# Side-chain changes in a minibinder against a DUF2147 protein

The target was a DUF2147 domain-containing protein from Hyphomicrobiales.

Target sequence: MRAVILAGVMSFGLAAQANAAEPIEGTWLRPSTGTLVTFAPCSDGFCGTVQNGEFQGQQIGAMAGSGTNYSGSITDLAEDKTYRGKAAVDGNNMRLEGCVLAVLCRGETWQRQ

Starting binder sequence: NSEDELAAQLIELVDAYREFVRENRDRLSPADRERIKRALAEQLKRFFGIDDPDVLDFIYELIFNQ

Predicted complex (target, then binder):
Amino acid sequence: MRAVILAGVMSFGLAAQANAAEPIEGTWLRPSTGTLVTFAPCSDGFCGTVQNGEFQGQQIGAMAGSGTNYSGSITDLAEDKTYRGKAAVDGNNMRLEGCVLAVLCRGETWQRQ
Amino acid sequence: NSEDELAAQLIELVDAYREFVRENRDRLSPADRERIKRALAEQLKRFFGIDDPDVLDFIYELIFNQ
């Protein structure tokens, strides 16, 4: 009688496109120590896991954000102290810092592997 | 004053100590370093209420490990 075309029968399979990785994702080298850390998606954003050395398998950070800037926590595993963390990604370079009092920060630039 | 003004004043204080240490690094004895730490700690406590030992140690690293 009448074909009612429900345009809402979208192929939702088309929406399952793999999202591009955020710039923080991947493996990063800390030049001062040779430490490798991999940032990957986790429940609250991106988690950094140590890939080599004495602390292999341990988590050093949990970061939230997108694009260039991320914030969260960062752990200095040698000190066993956790700071407010900040990361700024510029291509193959990541400035990764721990901070106290929100504004006093120290860290270094890591190299994308 | 606002939180932004206090943060700016804190950064300025810490930066002044960092500059002083950078300019005088080769002339600072261990005793000089202790005097600098004591002076900075007193100013941080007096003007900013900062006396947490872990925070102070972080700030000392900022000053001396440039």

Nothing was measured: all structures and binding effects described here were computational predictions.

## Variant 1: p.Leu6Arg

The p.Leu6Arg variant was predicted to associate with the target about as readily as the starting design. Neither leucine nor arginine made a lasting target contact from this position in the binder's first helix, which probably explained the tolerance. Leu6 was retained.

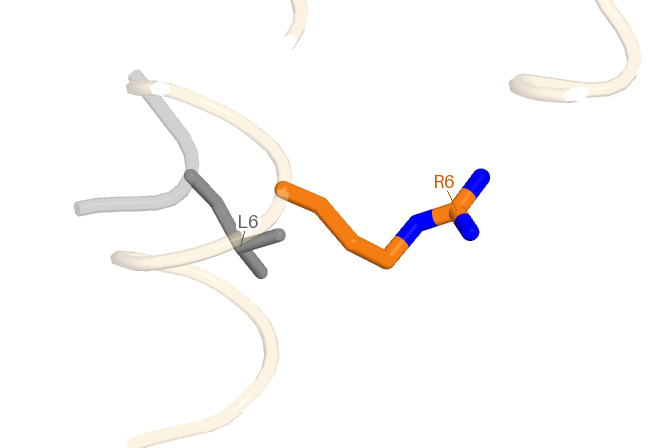
The p.Leu6Arg site had no target residue near enough to draw; close-ups show old side chains in gray, new ones in orange and target residues in blue. Here and below, any dashes link polar atoms that lie close in one sampled model; a bond that most other predictions lack is treated as absent in the text.

## Variant 2: p.Ala7Lys

All told, the p.Ala7Lys variant bound more strongly in the model. Alanine, in helix 1, had only grazed the target's Val103, whereas lysine packed against it. Lysine carries its charge at the end of a hydrocarbon stem, which can cover a nonpolar neighbor. This became the best design so far.

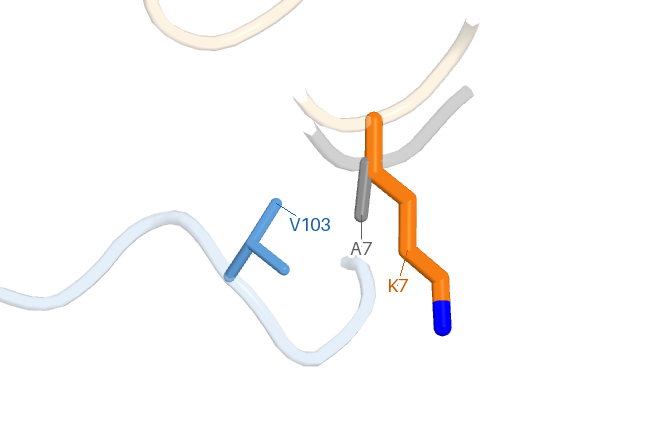
The p.Ala7Lys change beside target Val103.

## Variant 3: p.Glu61Trp/p.Leu62Tyr/p.Asn65Val

In terms of predicted binding, p.Glu61Trp/p.Leu62Tyr/p.Asn65Val was a large step backward from the best design so far. In helix 3, Glu61 had rested against the target's Arg106, and Leu62 against Leu104 and Arg106; Asn65, in the terminal loop, had no steady partner. The variant could not be placed reliably on the target. Two adjacent aromatic rings may have crowded the interface, but no single change could be blamed, and all three were dropped.

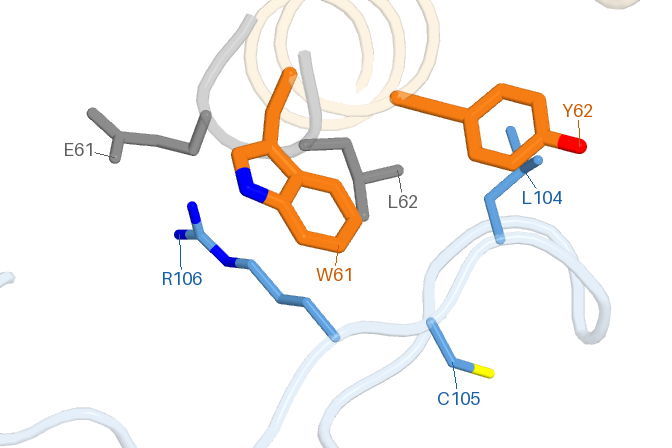
The p.Glu61Trp and p.Leu62Tyr changes with target Leu104, Cys105 and Arg106.

## Variant 4: p.Leu62Ser

With p.Leu62Ser, binding was expected to decrease relative to the best design so far. Serine lost leucine's contact with target Leu104 and only brushed Arg106. A small polar side chain apparently could not replace that nonpolar packing, so Leu62 stayed.

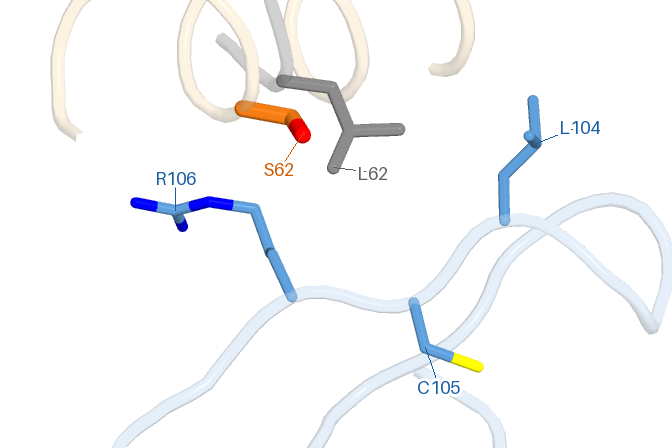
The p.Leu62Ser change with target Leu104, Cys105 and Arg106.

## Variant 5: p.Glu61Lys

Computed affinity following p.Glu61Lys turned out higher. Lysine preserved glutamate's packing against target Arg106 and added a salt bridge to Glu79, in a target loop. Although an acid might have seemed the natural neighbor for arginine, the new charge pair probably mattered more. Lys61 joined Lys7 in the best design so far.

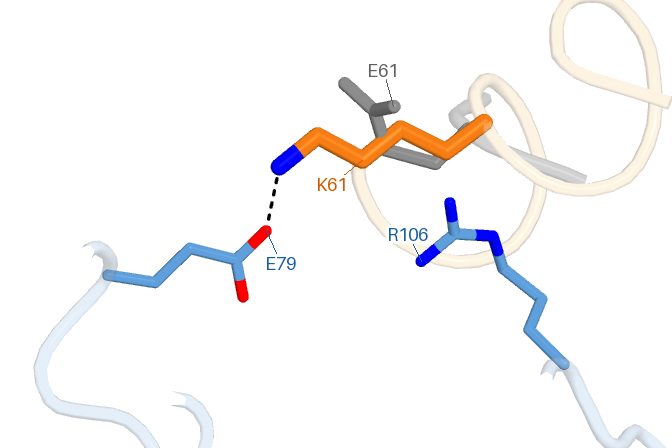
The p.Glu61Lys change with target Glu79 and Arg106.

## Variant 6: p.Lys7Asp

The p.Lys7Asp variant was predicted to associate far less readily than the best design so far. Aspartate still lay against target Val103, so the contacts alone did not explain the loss. A short, charged side chain may have been a poor cover for a nonpolar surface. Lys7 was kept.

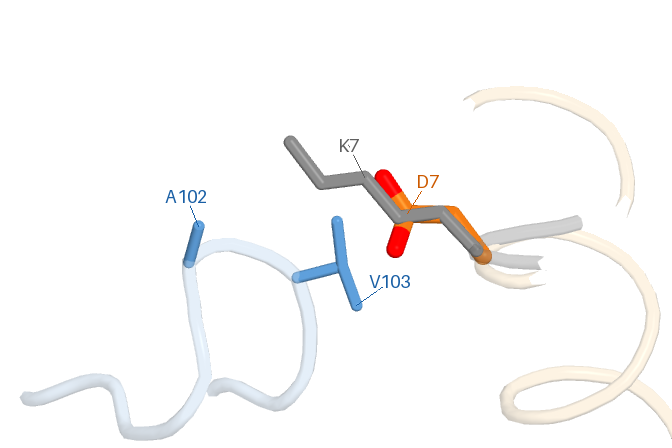
The p.Lys7Asp change near target Ala102 and Val103.

## Variant 7: p.Leu10Glu

The p.Leu10Glu variant bound much more weakly in the model. Leu10, in helix 1, had nestled against the target's Leu101 and Leu104; with glutamate, the binder's placement became uncertain. Burying a carboxylate among leucines strips it of water without offering a partner, a likely reason for the loss. The change was discarded.

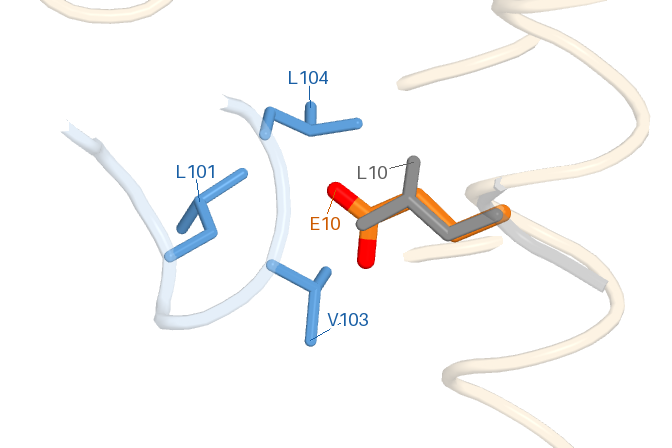
The p.Leu10Glu variant laid onto the earlier design's pose, with target Leu101, Val103 and Leu104.

## Variant 8: p.Val14Ile

For predicted binding, p.Val14Ile was a step backward from the best design so far. Both side chains reached from helix 1 to target Leu104. Elsewhere, binder Asp57 gained a salt bridge with target Lys81, while binder Leu10 lost contact with target Leu101. The extra methylene may have shifted a close-fitting interface. Val14 remained.

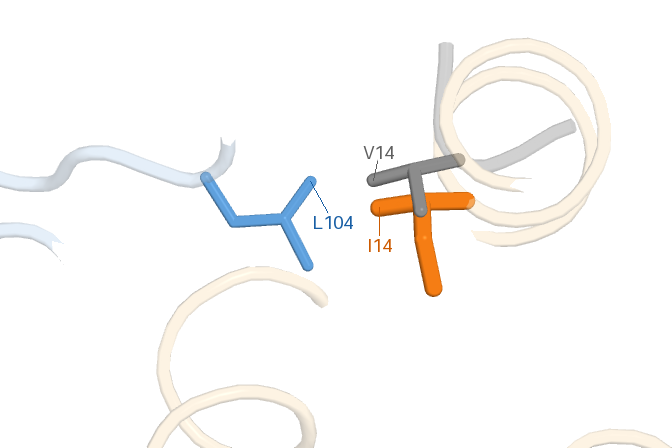
The p.Val14Ile change beside target Leu104.

## Variant 9: p.Lys7Glu

After p.Lys7Glu, binding was expected to fall sharply relative to the best design so far. Glutamate still packed against target Val103, as lysine and aspartate had. Since both acids fared badly despite their different lengths, negative charge seemed the likelier problem, although no specific contact showed why. Lys7 again stayed.

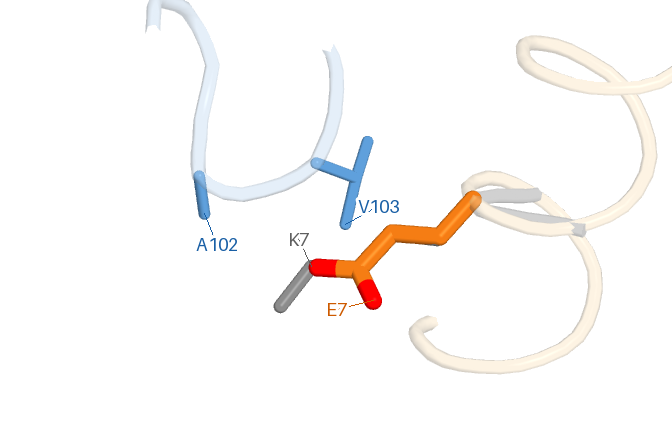
The p.Lys7Glu change near target Ala102 and Val103.

## Variant 10: p.Lys61Tyr

Modelled affinity following p.Lys61Tyr turned out far lower. Lysine had paired with target Glu79 and leaned on Arg106, whereas the tyrosine variant had no dependable binding arrangement. Losing the salt bridge was probably only part of the cause, since the original glutamate had also lacked it; a bulky ring may have fitted poorly here. Lys61 was retained.

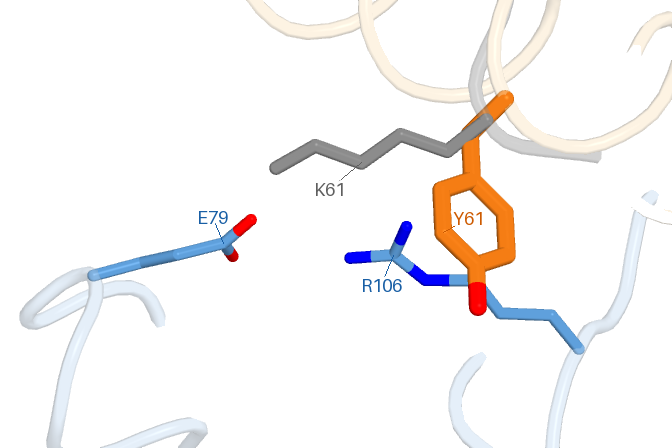
The p.Lys61Tyr change with target Glu79 and Arg106.

## Variant 11: p.Val14Asp/p.Asp54Asn/p.Phe58Ile

The p.Val14Asp/p.Asp54Asn/p.Phe58Ile variant was predicted to associate far less readily than the best design so far. Val14 had touched target Leu104, and Asp54, in helix 3, had formed a salt bridge with Lys81. Phe58, on the same helix, had lain across the target's Tyr83, Gly98, Cys99, Val100, Leu104, Cys105 and Arg106.

No trustworthy complex emerged. The variant put an acid at a nonpolar contact, neutralized a salt-bridge partner and removed a broad ring, and any of these could have contributed. None was carried forward.

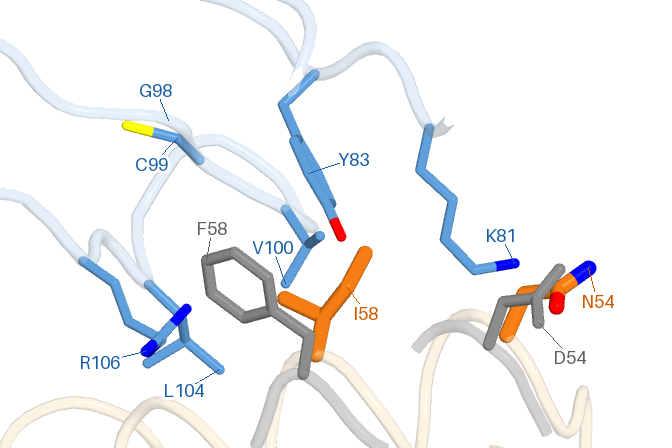
The p.Asp54Asn and p.Phe58Ile changes laid onto the earlier design's pose, with target Lys81, Tyr83, Val100, Leu104, Arg106 and neighbors.

## Variant 12: p.Phe58Met

All told, the p.Phe58Met variant was computed to bind much more weakly. Phenylalanine had spanned the target strands bearing Tyr83, Val100 and Leu104, but with methionine the model could not settle on a placement. Methionine is also nonpolar, which suggested that the site needed the ring's flat, rigid shape as well. Phe58 stayed.

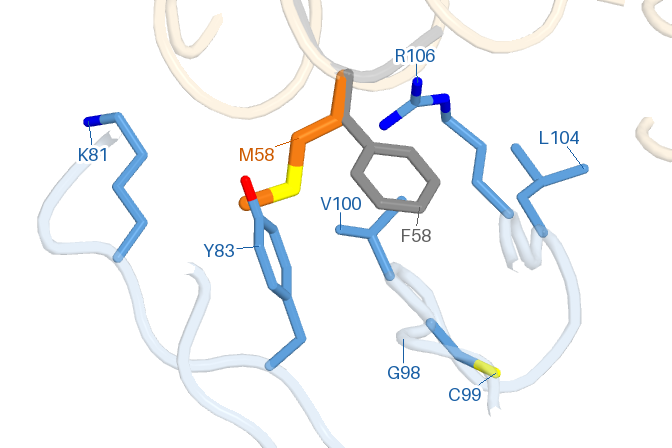
The p.Phe58Met variant laid onto the earlier design's pose, with target Tyr83, Val100, Leu104, Arg106 and neighbors.

## Variant 13: p.Ile11Leu/p.Phe58Arg/p.Leu62Tyr

In predicted binding, p.Ile11Leu/p.Phe58Arg/p.Leu62Tyr was a major setback from the best design so far. Ile11, in helix 1, had contacted target Val103, while Phe58 and Leu62 had both met Leu104 and Arg106. The variant's position on the target was unresolved. Losing the Phe58 ring was a plausible cause, given the methionine result, but the three effects could not be separated. All were set aside.

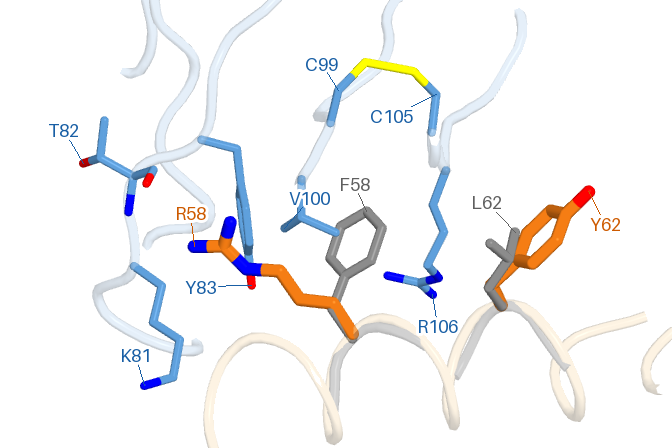
The p.Phe58Arg and p.Leu62Tyr changes laid onto the earlier design's pose, with target Lys81, Tyr83, Val100, Arg106 and neighbors.

## Variant 14: p.Ile11Val/p.Glu23Arg/p.Asn65Asp

With p.Ile11Val/p.Glu23Arg/p.Asn65Asp, binding was expected to increase relative to the best design so far. Valine maintained isoleucine's contact with target Val103, and position 23, in helix 1, had no steady target contact before or after. Asp65 formed a salt bridge with target Arg106 where asparagine had lacked a partner. That pairing was a possible explanation, though it was never tested alone. All three changes entered the best design so far.

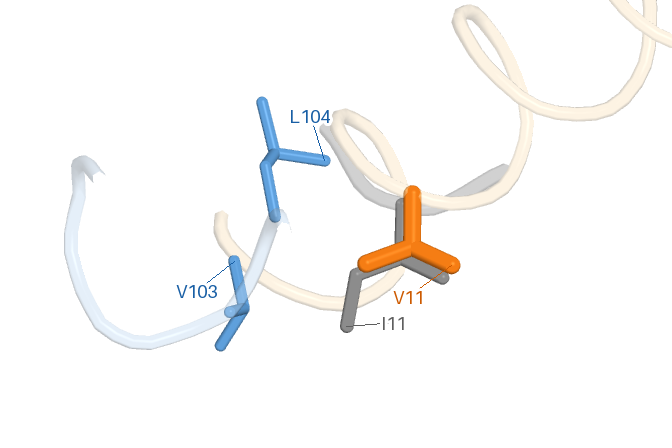
The p.Ile11Val change with target Val103 and Leu104.

## Variant 15: p.Asp26Gly

Predicted affinity following p.Asp26Gly turned out essentially unchanged. Neither residue engaged the target from this part of helix 1. Glycine can destabilize a helix, but no such cost was evident in the outcome. Asp26 was left in place.

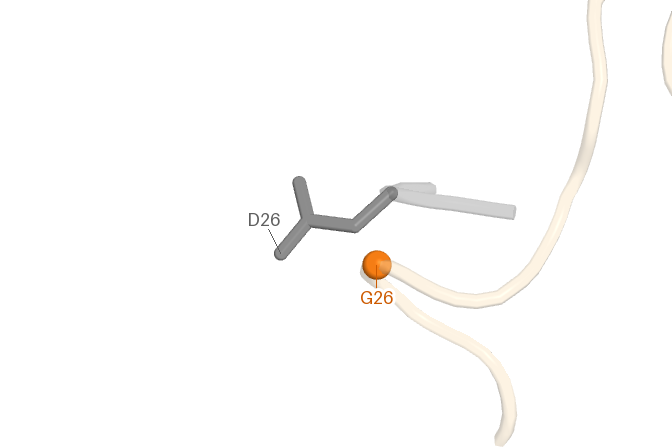
The p.Asp26Gly site, with no target residue near enough to draw.

## Variant 16: p.Val55Ile

The p.Val55Ile variant was predicted to associate about as readily as the best design so far. Both residues reached from helix 3 to target Leu101. Unlike position 14, this site seemed to accommodate the extra methylene, though without benefit. Val55 was kept.

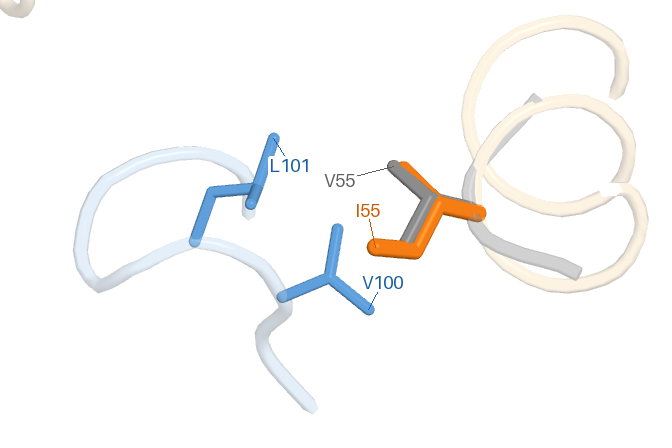
The p.Val55Ile change with target Val100 and Leu101.

## Variant 17: p.Phe20Tyr

In the model, the p.Phe20Tyr variant bound the target much as the best design so far did. Neither ring made a persistent target contact from helix 1, so the added hydroxyl presumably had little to affect at the interface. Phe20 remained.

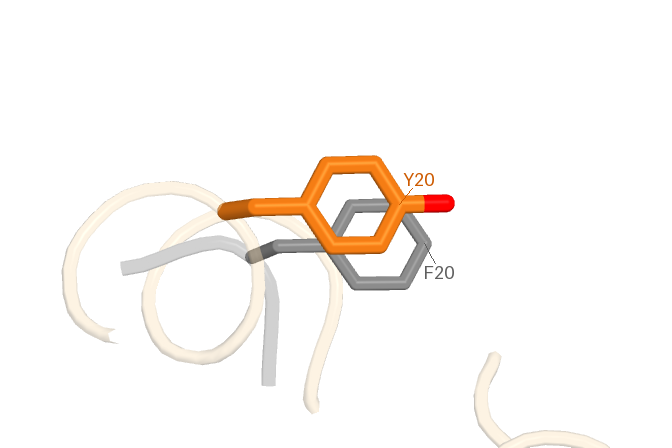
The p.Phe20Tyr site, with no target residue near enough to draw.

## The final design

The best design overall was variant 14, which carried p.Ala7Lys/p.Ile11Val/p.Glu23Arg/p.Glu61Lys/p.Asn65Asp relative to the start. It was predicted to bind far better than the starting design, and its interface was modelled with confidence.

Final binder sequence: NSEDELKAQLVELVDAYREFVRRNRDRLSPADRERIKRALAEQLKRFFGIDDPDVLDFIYKLIFDQ

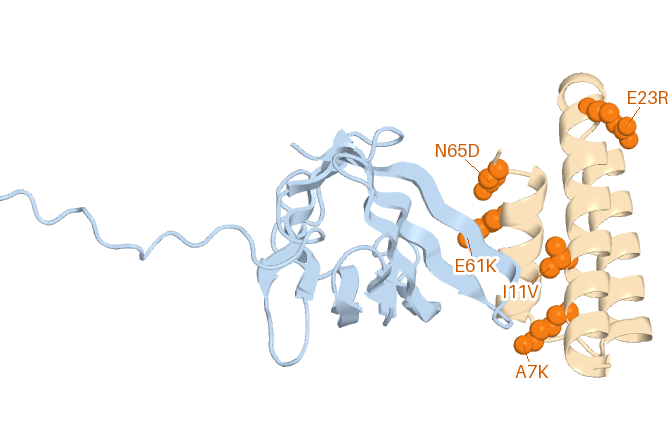
The final complex, with the target in pale blue, the binder in pale orange and side chains that differ from the start as orange spheres.

## What the predictions favored for this target

The predictions favored a close-fitting nonpolar core around the target's Val100, Leu101, Val103 and Leu104. Binder Phe58 made the broadest contact, extending to target Tyr83 and Arg106, and appeared to need its aromatic ring. Aliphatic binder residues surrounded it: Leu10, Val14, Ile59 and Leu62 met target Leu104; Leu10, Ile50 and Val55 met Leu101; and Val11 met Val103. Position 55 accepted valine or isoleucine, whereas position 14 preferred valine. Ile50 and Ile59 were never varied.

At the rim, the favored design matched the target's charges. Binder Lys61 paired with Glu79, Asp65 with Arg106, and Asp54 and Asp57 with Lys81, although Asp57 also lay near the like-charged Glu79. Of these residues, only Lys61 was tested on its own. Lysine was also the best residue tried at position 7, against target Val103.

Single changes at positions 6, 20 and 26, which lacked steady target contacts, made little predicted difference. The predictions argued against acids at positions 7 and 10, extra bulk at 14, a small polar residue at 62, tyrosine at 61 and the loss of the ring at 58.